Biochemist: The target is YhbY, a bacterial RNA-binding protein involved in ribosome assembly: MDLTGKQRRVLRARAQRLKPLVIVGEAGVGDGVLEEIRRCLAHHQLIKVRVNAADRAQREALIERIRTATDAELIARVGHVATLFRANPKRPPIPLG

The starting design is an antibody Fv: VH: QVQLKQSGPGLVQPSQSLSITCTVSGFSLTGYLIHWVRQSPGKGLEWLGLIYNDEFIQYSPAFISRLSISEDNSKSQVFFKMNSLQADDTAIYFCARDDRWSGIDGMDYWGQGTSVTVSS VL: DIVMTQSQKFMSTTVGDRVSITCKASQNVIFFLAWYQQKPGQSPKLLIYSASNRFTGVPDRFTGSGSGTDFTLTISNMQSEDLADYFCQQDGDDDIITFGGGTKLEIK

Structure prediction before any mutation:
């Protein structure tokens, strides 16, 4: 489902007080870490992931891999922290405004 | 000052319906999940279902065929109805709030419970 | 359904003891686990959410730990008001919430 600019702003505002639930180390993302991220998205729908990488290019590549592999929307990226969203129709919908 | 107050009959005949009203105060129903959970000596705590904003309702698979949850936000009330009660439905029935979107992953405030006996 | 097992139904204790209550999930629930306290005649009260986060007003002597399938609630410096039933609860399954069978703390 495509998010509107207004909905993205609501999600960014909700994310401000969240802490990262998952930390991705410099070794990258394995299947176990990706599955953990998918489970966190399914449960919370809006999460933060801290991505520790050797440099910015590697960090951006890891974030893109995470986004693609989890089929999530990238709501924000601030420093090492990516904010991801994925609606879960089996759970109560996160308020979008 | 968050409160959930429950009302409803305490004695129900077999095959009849149970209706419980959960009236909330200290918060608006809008934006909060309300769960229903029962407790019996033989089965312990059992989750029955939830409602969110009168538009999203989820029932436990074991109860989906006979359970109905609804709400009236203007009256701050959540309604629980279960049909075709049998003796093993004898339990204490609770409503409980879930403030999930604030980051709390749990049922943070519970009603006082409604003790329900299904007479034989 | 994810079955939550609390293998000890009763635990004997005294004031001042350190008590550990265990909870095992039949499937990986990551950290989507809560702990509740229930005293006789009362409704459950939330103690711990997300495996290790104390709910507002819960004393520091209550500590939740674990992830995946194995979880522990630890009560350090046990107090008389801590004598109660304790239940774990998983919310890692999209279809159903399930509870452990409970652990009752009793006076030794």
């Amino acid at each position: 489902m495509d998010l509107t600019g207004k909905q993205r702003r609501v999600l960014r505002a909700r994310a401000q007080r969240l802490k990262p639930l998952v930390i991705v180390g410099e070794a990258g993302v394995g299947d176990g870490v990706l599955e953990e991220i998918r489970r966190c998205l399914a449960h919370h729908q809006l999460i933060k992931v801290r991505v520790n990488a050797a440099d910015r290019a590697q960090r951006e590549a890891l974030i893109e891999r995470i986004r693609t592999a989890t089929d999530a929307e990238l709501i924000a990226r601030v420093g090492h922290v990516a904010t991801l969203f994925r609606a879960n129709p089996k759970r109560p919908p996160i308020p979008l405004g | 000052q968050v409160q959930l107050k429950q009302s409803g009959p305490g004695l129900v005949q077999p095959s009849q319906s149970l209706s419980i009203t959960c009236t909330v105060s200290g918060f608006s129903l809008t934006g909060y999940l309300i769960h229903w959970v029962r407790q019996s000596p033989g089965k312990g705590l059992e989750w029955l279902g939830l409602i969110y904003n009168d538009e999203f309702i989820q029932y436990s698979p074991a109860f989906i065929s006979r359970l109905s949850i609804s709400e009236d936000n203007s009256k701050s009330q959540v309604f629980f109805k279960m049909n075709s009660l049998q003796a093993d439905d004898t339990a204490i029935y609770f409503c409980a709030r879930d403030d999930r979107w604030s980051g709390i992953d749990g049922m943070d405030y519970w009603g006082q419970g409604t003790s329900v006996t299904v007479s034989s | 359904d994810i079955v939550m097992t609390q293998s000890q139904k009763f635990m004997s204790t005294t004031v001042g003891d350190r008590v550990s209550i265990t909870c095992k999930a039949s499937q990986n629930v990551i950290f989507f686990l809560a702990w509740y306290q229930q005293k006789p005649g009362q409704s459950p009260k939330l103690l711990i959410y997300s495996a290790s986060n104390r709910f507002t007003g819960v004393p520091d002597r209550f500590t939740g730990s674990g992830s995946g399938t194995d979880f522990t609630l630890t009560i350090s410096n046990m107090q008389s008001e801590d004598l109660a039933d304790y239940f774990c609860q998983q919310d890692g399954d999209d279809d159903i919430i399930t509870f452990g069978g409970g652990t009752k703390l009793e006076i030794k």

How does it sit?

Structural biologist: Every structure and binding effect here is computed, not measured. Numbering runs sequentially along each chain. Heavy Leu33, Tyr52, Phe56 and Trp101 cover the target's Lys90 to Pro95 loop. Light Ile30, Phe31 and Phe32 lie around its Glu36 to His44 helix, while light CDR3 aspartates pair with its Lys90 and Arg91.

Biochemist: What does heavy L50G + heavy R100H + light F31L do?

Structural biologist: The modelled interface deteriorates sharply. Heavy Leu50 grazed target Pro92, heavy Arg100 sat near the like-charged Arg91, and light Phe31 touched Leu21 and Cys40. The variant has no reliable pose, and the blame cannot be divided.

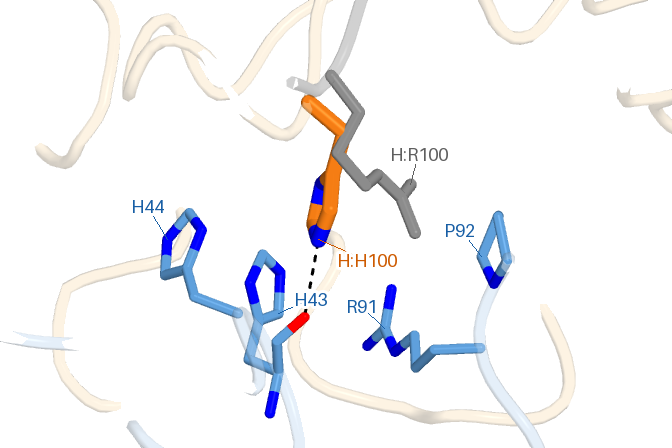
Heavy R100H near target His43, His44, Arg91 and Pro92, with the old side chain gray, the new orange and target residues blue. Each close-up shows one of several predicted models, with close polar atoms joined by dashes; a bond that most other predictions lack is treated as absent in the text.

Biochemist: And light G92F?

Structural biologist: Here the modelled interface deteriorates badly, leaving the pose uncertain. Light Gly92 only brushed target Arg39 and Arg91. A ring may not fit there, or this loop may need glycine's flexibility.

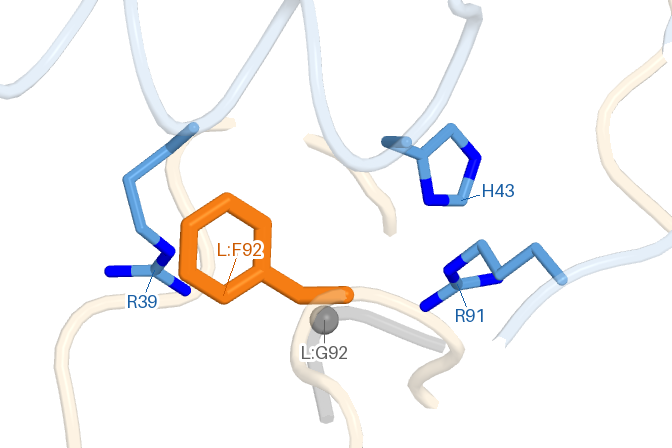
Light G92F, overlaid on the earlier pose, near target Arg39, His43 and Arg91.

Biochemist: What about heavy Y52R + heavy F56I + light F31L?

Structural biologist: The modelled interface deteriorates severely, with no dependable placement. Both heavy-chain rings lay against target Pro92 and Pro93, and light Phe31 against Leu21 and Cys40. Aromatic faces suit prolines, so losing them plausibly contributes.

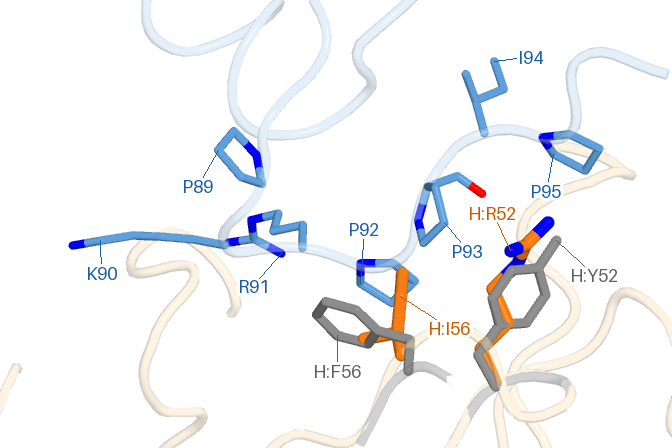
Heavy F56I + Y52R, overlaid on the earlier pose, beside target Pro89 to Pro95.

Biochemist: And heavy D105E + light F31Y + light D91G + light D93S?

Structural biologist: The modelled interface deteriorates. Heavy Asp105 and light Asp91 hydrogen-bonded to target His43, and light Asp91 and Asp93 engaged Arg91. Removing acids there may hurt, but four mutations, including the one at light Phe31, and an unsettled pose leave the cause open.

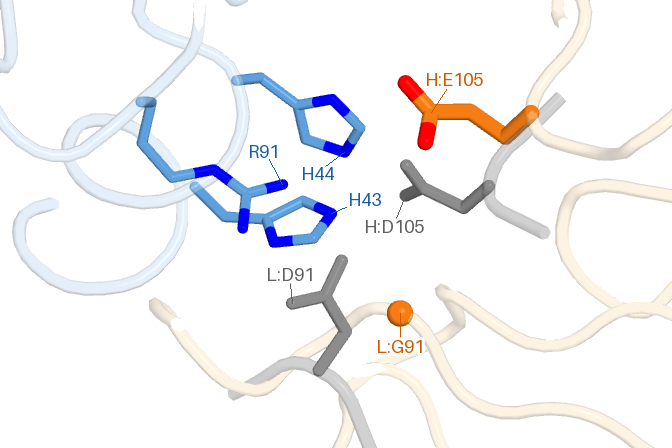
Light D91G + heavy D105E near target His43, His44 and Arg91.

Biochemist: What does light D91S do alone?

Structural biologist: It makes the modelled interface deteriorate sharply, and no pose is trustworthy. Serine cannot form light Asp91's salt bridge with target Arg91, which this particular design seems to need.

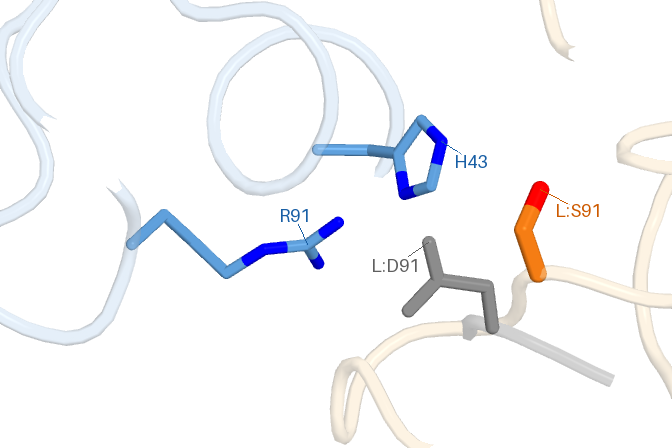
Light D91S near target His43 and Arg91.

Biochemist: How about heavy Q58K?

Structural biologist: The modelled interface improves, making this the running best. Heavy Gln58 scarcely reached target Lys90, whereas the longer lysine hydrogen-bonds to its backbone. That probably outweighs heavy Trp101 losing contact with Pro92.

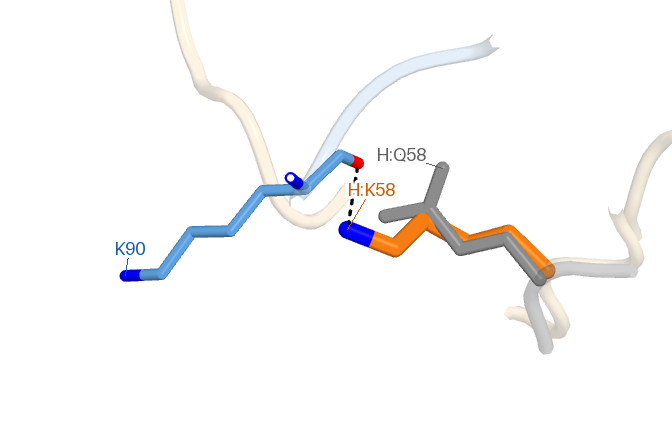
Heavy Q58K beside target Lys90.

Biochemist: And heavy Y52E?

Structural biologist: The modelled interface deteriorates greatly, with no clear pose. Heavy Tyr52 rested on target Pro92 and Pro93, and glutamate presumably fails to replace that broad ring surface.

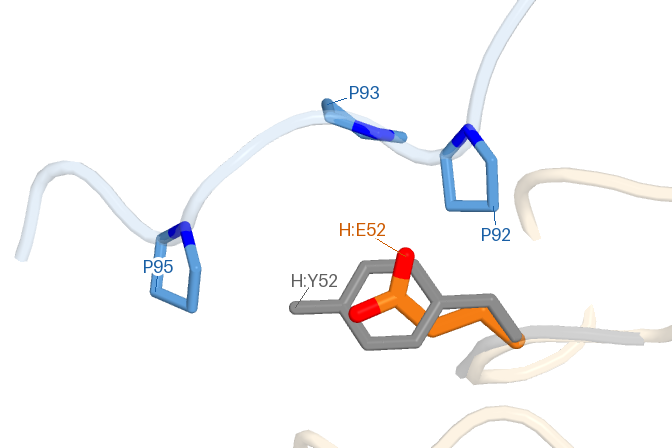
Heavy Y52E, overlaid on the earlier pose, near target Pro92, Pro93 and Pro95.

Biochemist: What about heavy Y52K + E55V + F56K?

Structural biologist: Again the modelled interface deteriorates severely, and the placement is unresolved. Heavy Glu55 only skimmed target Pro93. The likelier trouble is trading two proline-covering rings for positive charges near the target's Lys90 and Arg91.

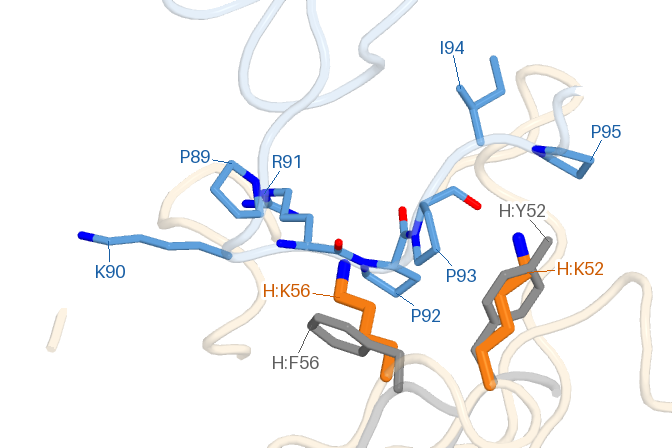
Heavy F56K + Y52K, overlaid on the earlier pose, beside target Pro89 to Pro95.

Biochemist: And heavy F56Y?

Structural biologist: The modelled interface deteriorates steeply. Heavy Phe56 lay along target Lys90 to Pro93. The added hydroxyl may crowd the site or be costly to bury, but without a credible pose the contacts cannot say.

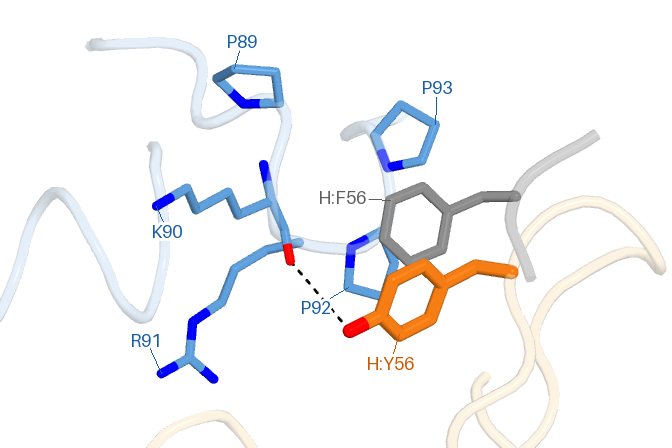
Heavy F56Y beside target Pro89 to Pro93.

Biochemist: What happens with light F31V?

Structural biologist: The modelled interface improves, and this becomes the running best. Light Phe31 touched target Leu21 and Cys40. Valine makes no lasting contact, but light Ile30 now reaches Cys40. The smaller residue may let its neighbors settle, though the contacts hardly explain the gain.

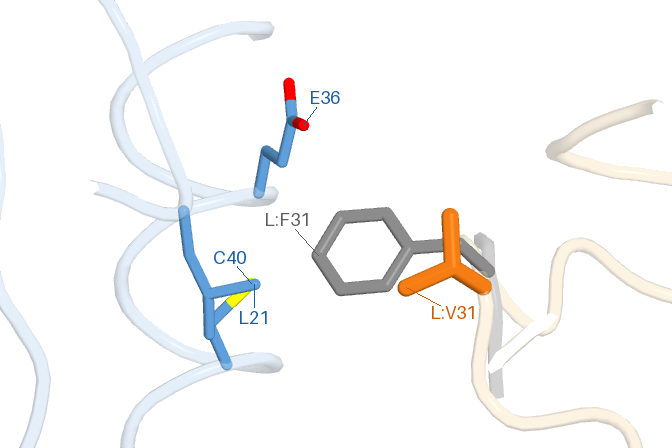
Light F31V near target Leu21, Glu36 and Cys40.

Biochemist: And heavy G31E + heavy R100Y + heavy W101F + light I30L?

Structural biologist: The modelled interface improves, so all four join the running best. Heavy Glu31 forms a salt bridge with target Arg14, where glycine had no stable contact. Heavy Tyr100 removes the like charge beside Arg91, nestles against His43, His44, Arg91 and Pro92, and hydrogen-bonds to Gln45 and the His43 backbone. Heavy Phe101 gives up tryptophan's backbone bond to Arg14 but adds Pro92 to its contacts with Pro93 to Pro95.

Light Leu30 keeps only Arg39, and heavy Asp105 loses its bond to His43. The tyrosine looks valuable, but no mutation is isolated.

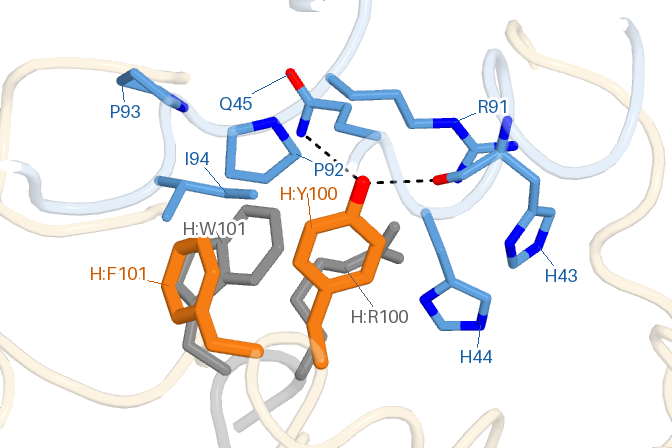
Heavy W101F + R100Y near target His43 to Gln45 and Arg91 to Ile94.

Biochemist: How about heavy Y100L + F101W + S102A + D105Q?

Structural biologist: The modelled interface deteriorates sharply. Heavy Leu100 merely grazes what tyrosine packed against, Ala102 loses serine's hydrogen bond to target Arg17, and Gln105 loses aspartate's bond to His44. Heavy Trp101 gains a bond to the Pro92 backbone, apparently too little to compensate.

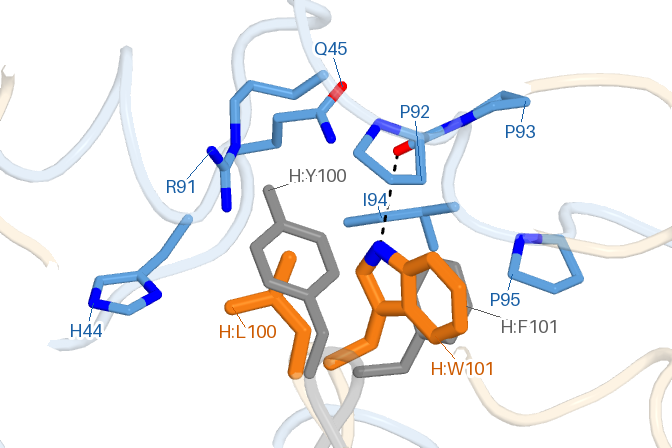
Heavy F101W + Y100L near target His44, Gln45 and Arg91 to Pro95.

Biochemist: And heavy L33I + heavy F101W + light N53R + light G92T?

Structural biologist: With these, the modelled interface deteriorates. Heavy Ile33 keeps target Pro92, heavy Trp101 adds Gln45, light Arg53 engages Lys19 and the Pro20 backbone, and light Thr92 remains peripheral. Light Asp94 switches its salt bridge from Arg91 to Lys90. The contacts offer no clear explanation for the decline.

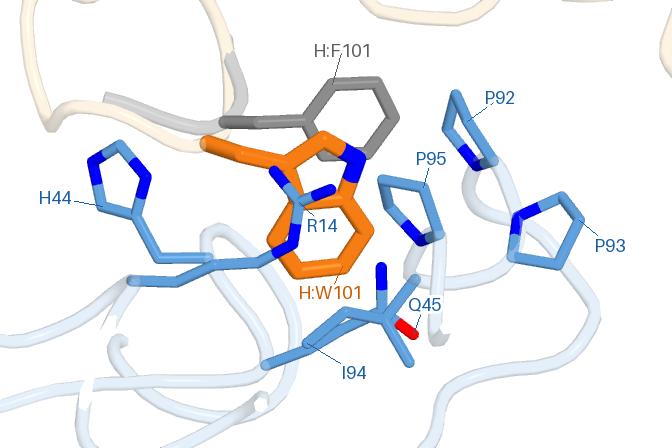
Heavy F101W near target Arg14, His44, Gln45 and Pro92 to Pro95.

Biochemist: What about heavy D54N + light D91S + light D94L?

Structural biologist: The modelled interface improves, giving a new running best. Heavy position 54 makes no persistent contact either way. Both light-chain salt bridges to target Arg91 go, but light Ser91 keeps the backbone bond to His43, and light Leu94 packs against Ala42, His43 and Arg91. Heavy Asp105 regains its His43 bond, although heavy Lys58 now sits near the like-charged Arg91.

Light D91S was very damaging alone in the starting design. Packing from light Leu94 and heavy Tyr100 may now make that charge dispensable.

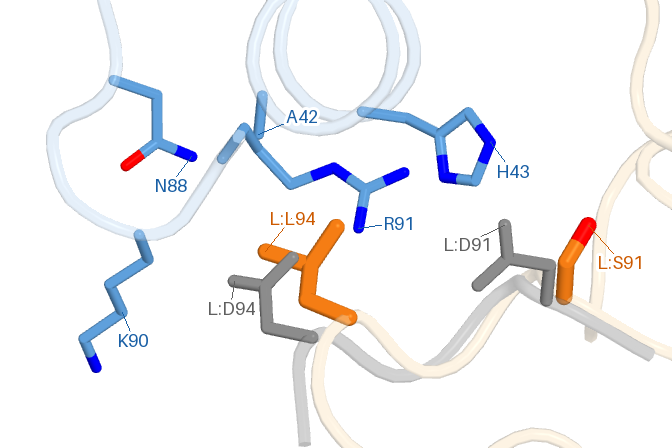
Light D94L + D91S near target Ala42, His43, Asn88, Lys90 and Arg91.

Biochemist: And heavy F56V + heavy F101L + light S91A?

Structural biologist: The modelled interface deteriorates greatly. Heavy Val56 hardly reaches the target loop that phenylalanine covered, and heavy Leu101 loses Pro92 and Pro93. Heavy Glu31's salt bridge to Arg14 and heavy Asp105's bond to His44 also disappear. Light Ala91 keeps the backbone bond to His43, so the missing rings are the likelier cause.

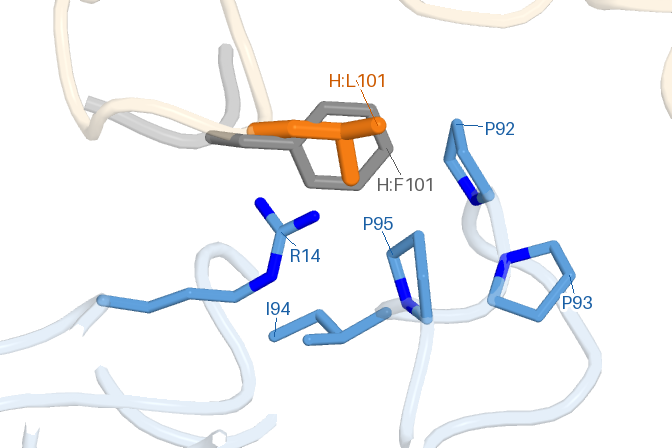
Heavy F101L near target Arg14 and Pro92 to Pro95.

Biochemist: Which design comes out best overall?

Structural biologist: The one carrying heavy G31E + D54N + Q58K + R100Y + W101F and light I30L + F31V + D91S + D94L. Its predicted interface is confident and far better than the starting one: VH: QVQLKQSGPGLVQPSQSLSITCTVSGFSLTEYLIHWVRQSPGKGLEWLGLIYNNEFIKYSPAFISRLSISEDNSKSQVFFKMNSLQADDTAIYFCARDDYFSGIDGMDYWGQGTSVTVSS VL: DIVMTQSQKFMSTTVGDRVSITCKASQNVLVFLAWYQQKPGQSPKLLIYSASNRFTGVPDRFTGSGSGTDFTLTISNMQSEDLADYFCQQSGDLDIITFGGGTKLEIK

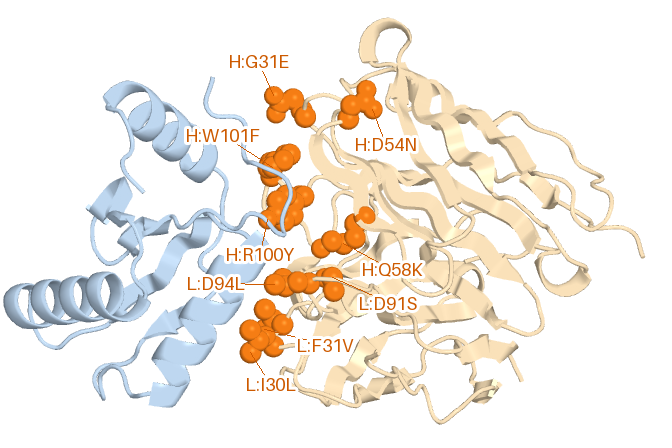
The whole final complex, with the target pale blue, the binder pale orange and side chains that differ from the start as orange spheres.

Biochemist: So what does this target want?

Structural biologist: The predictions favor aromatic cover for its Lys90 to Pro95 loop, from heavy Tyr52, Phe56 and Phe101, with heavy Tyr100 spanning that loop and the target's His43 and His44. Light Phe32 and Leu94 supply hydrophobic packing around His43, and light position 31 does well with valine. Polar partners complete the best design: heavy Glu31 for target Arg14, heavy Lys58 for the Lys90 backbone, heavy Ser102 for Arg17 and heavy Asp105 for the histidines.

They disfavor charged or smaller aliphatic replacements for those heavy-chain rings, tyrosine at heavy 56, phenylalanine at light 92, and removing the acid at light 91 without other support around target Arg91.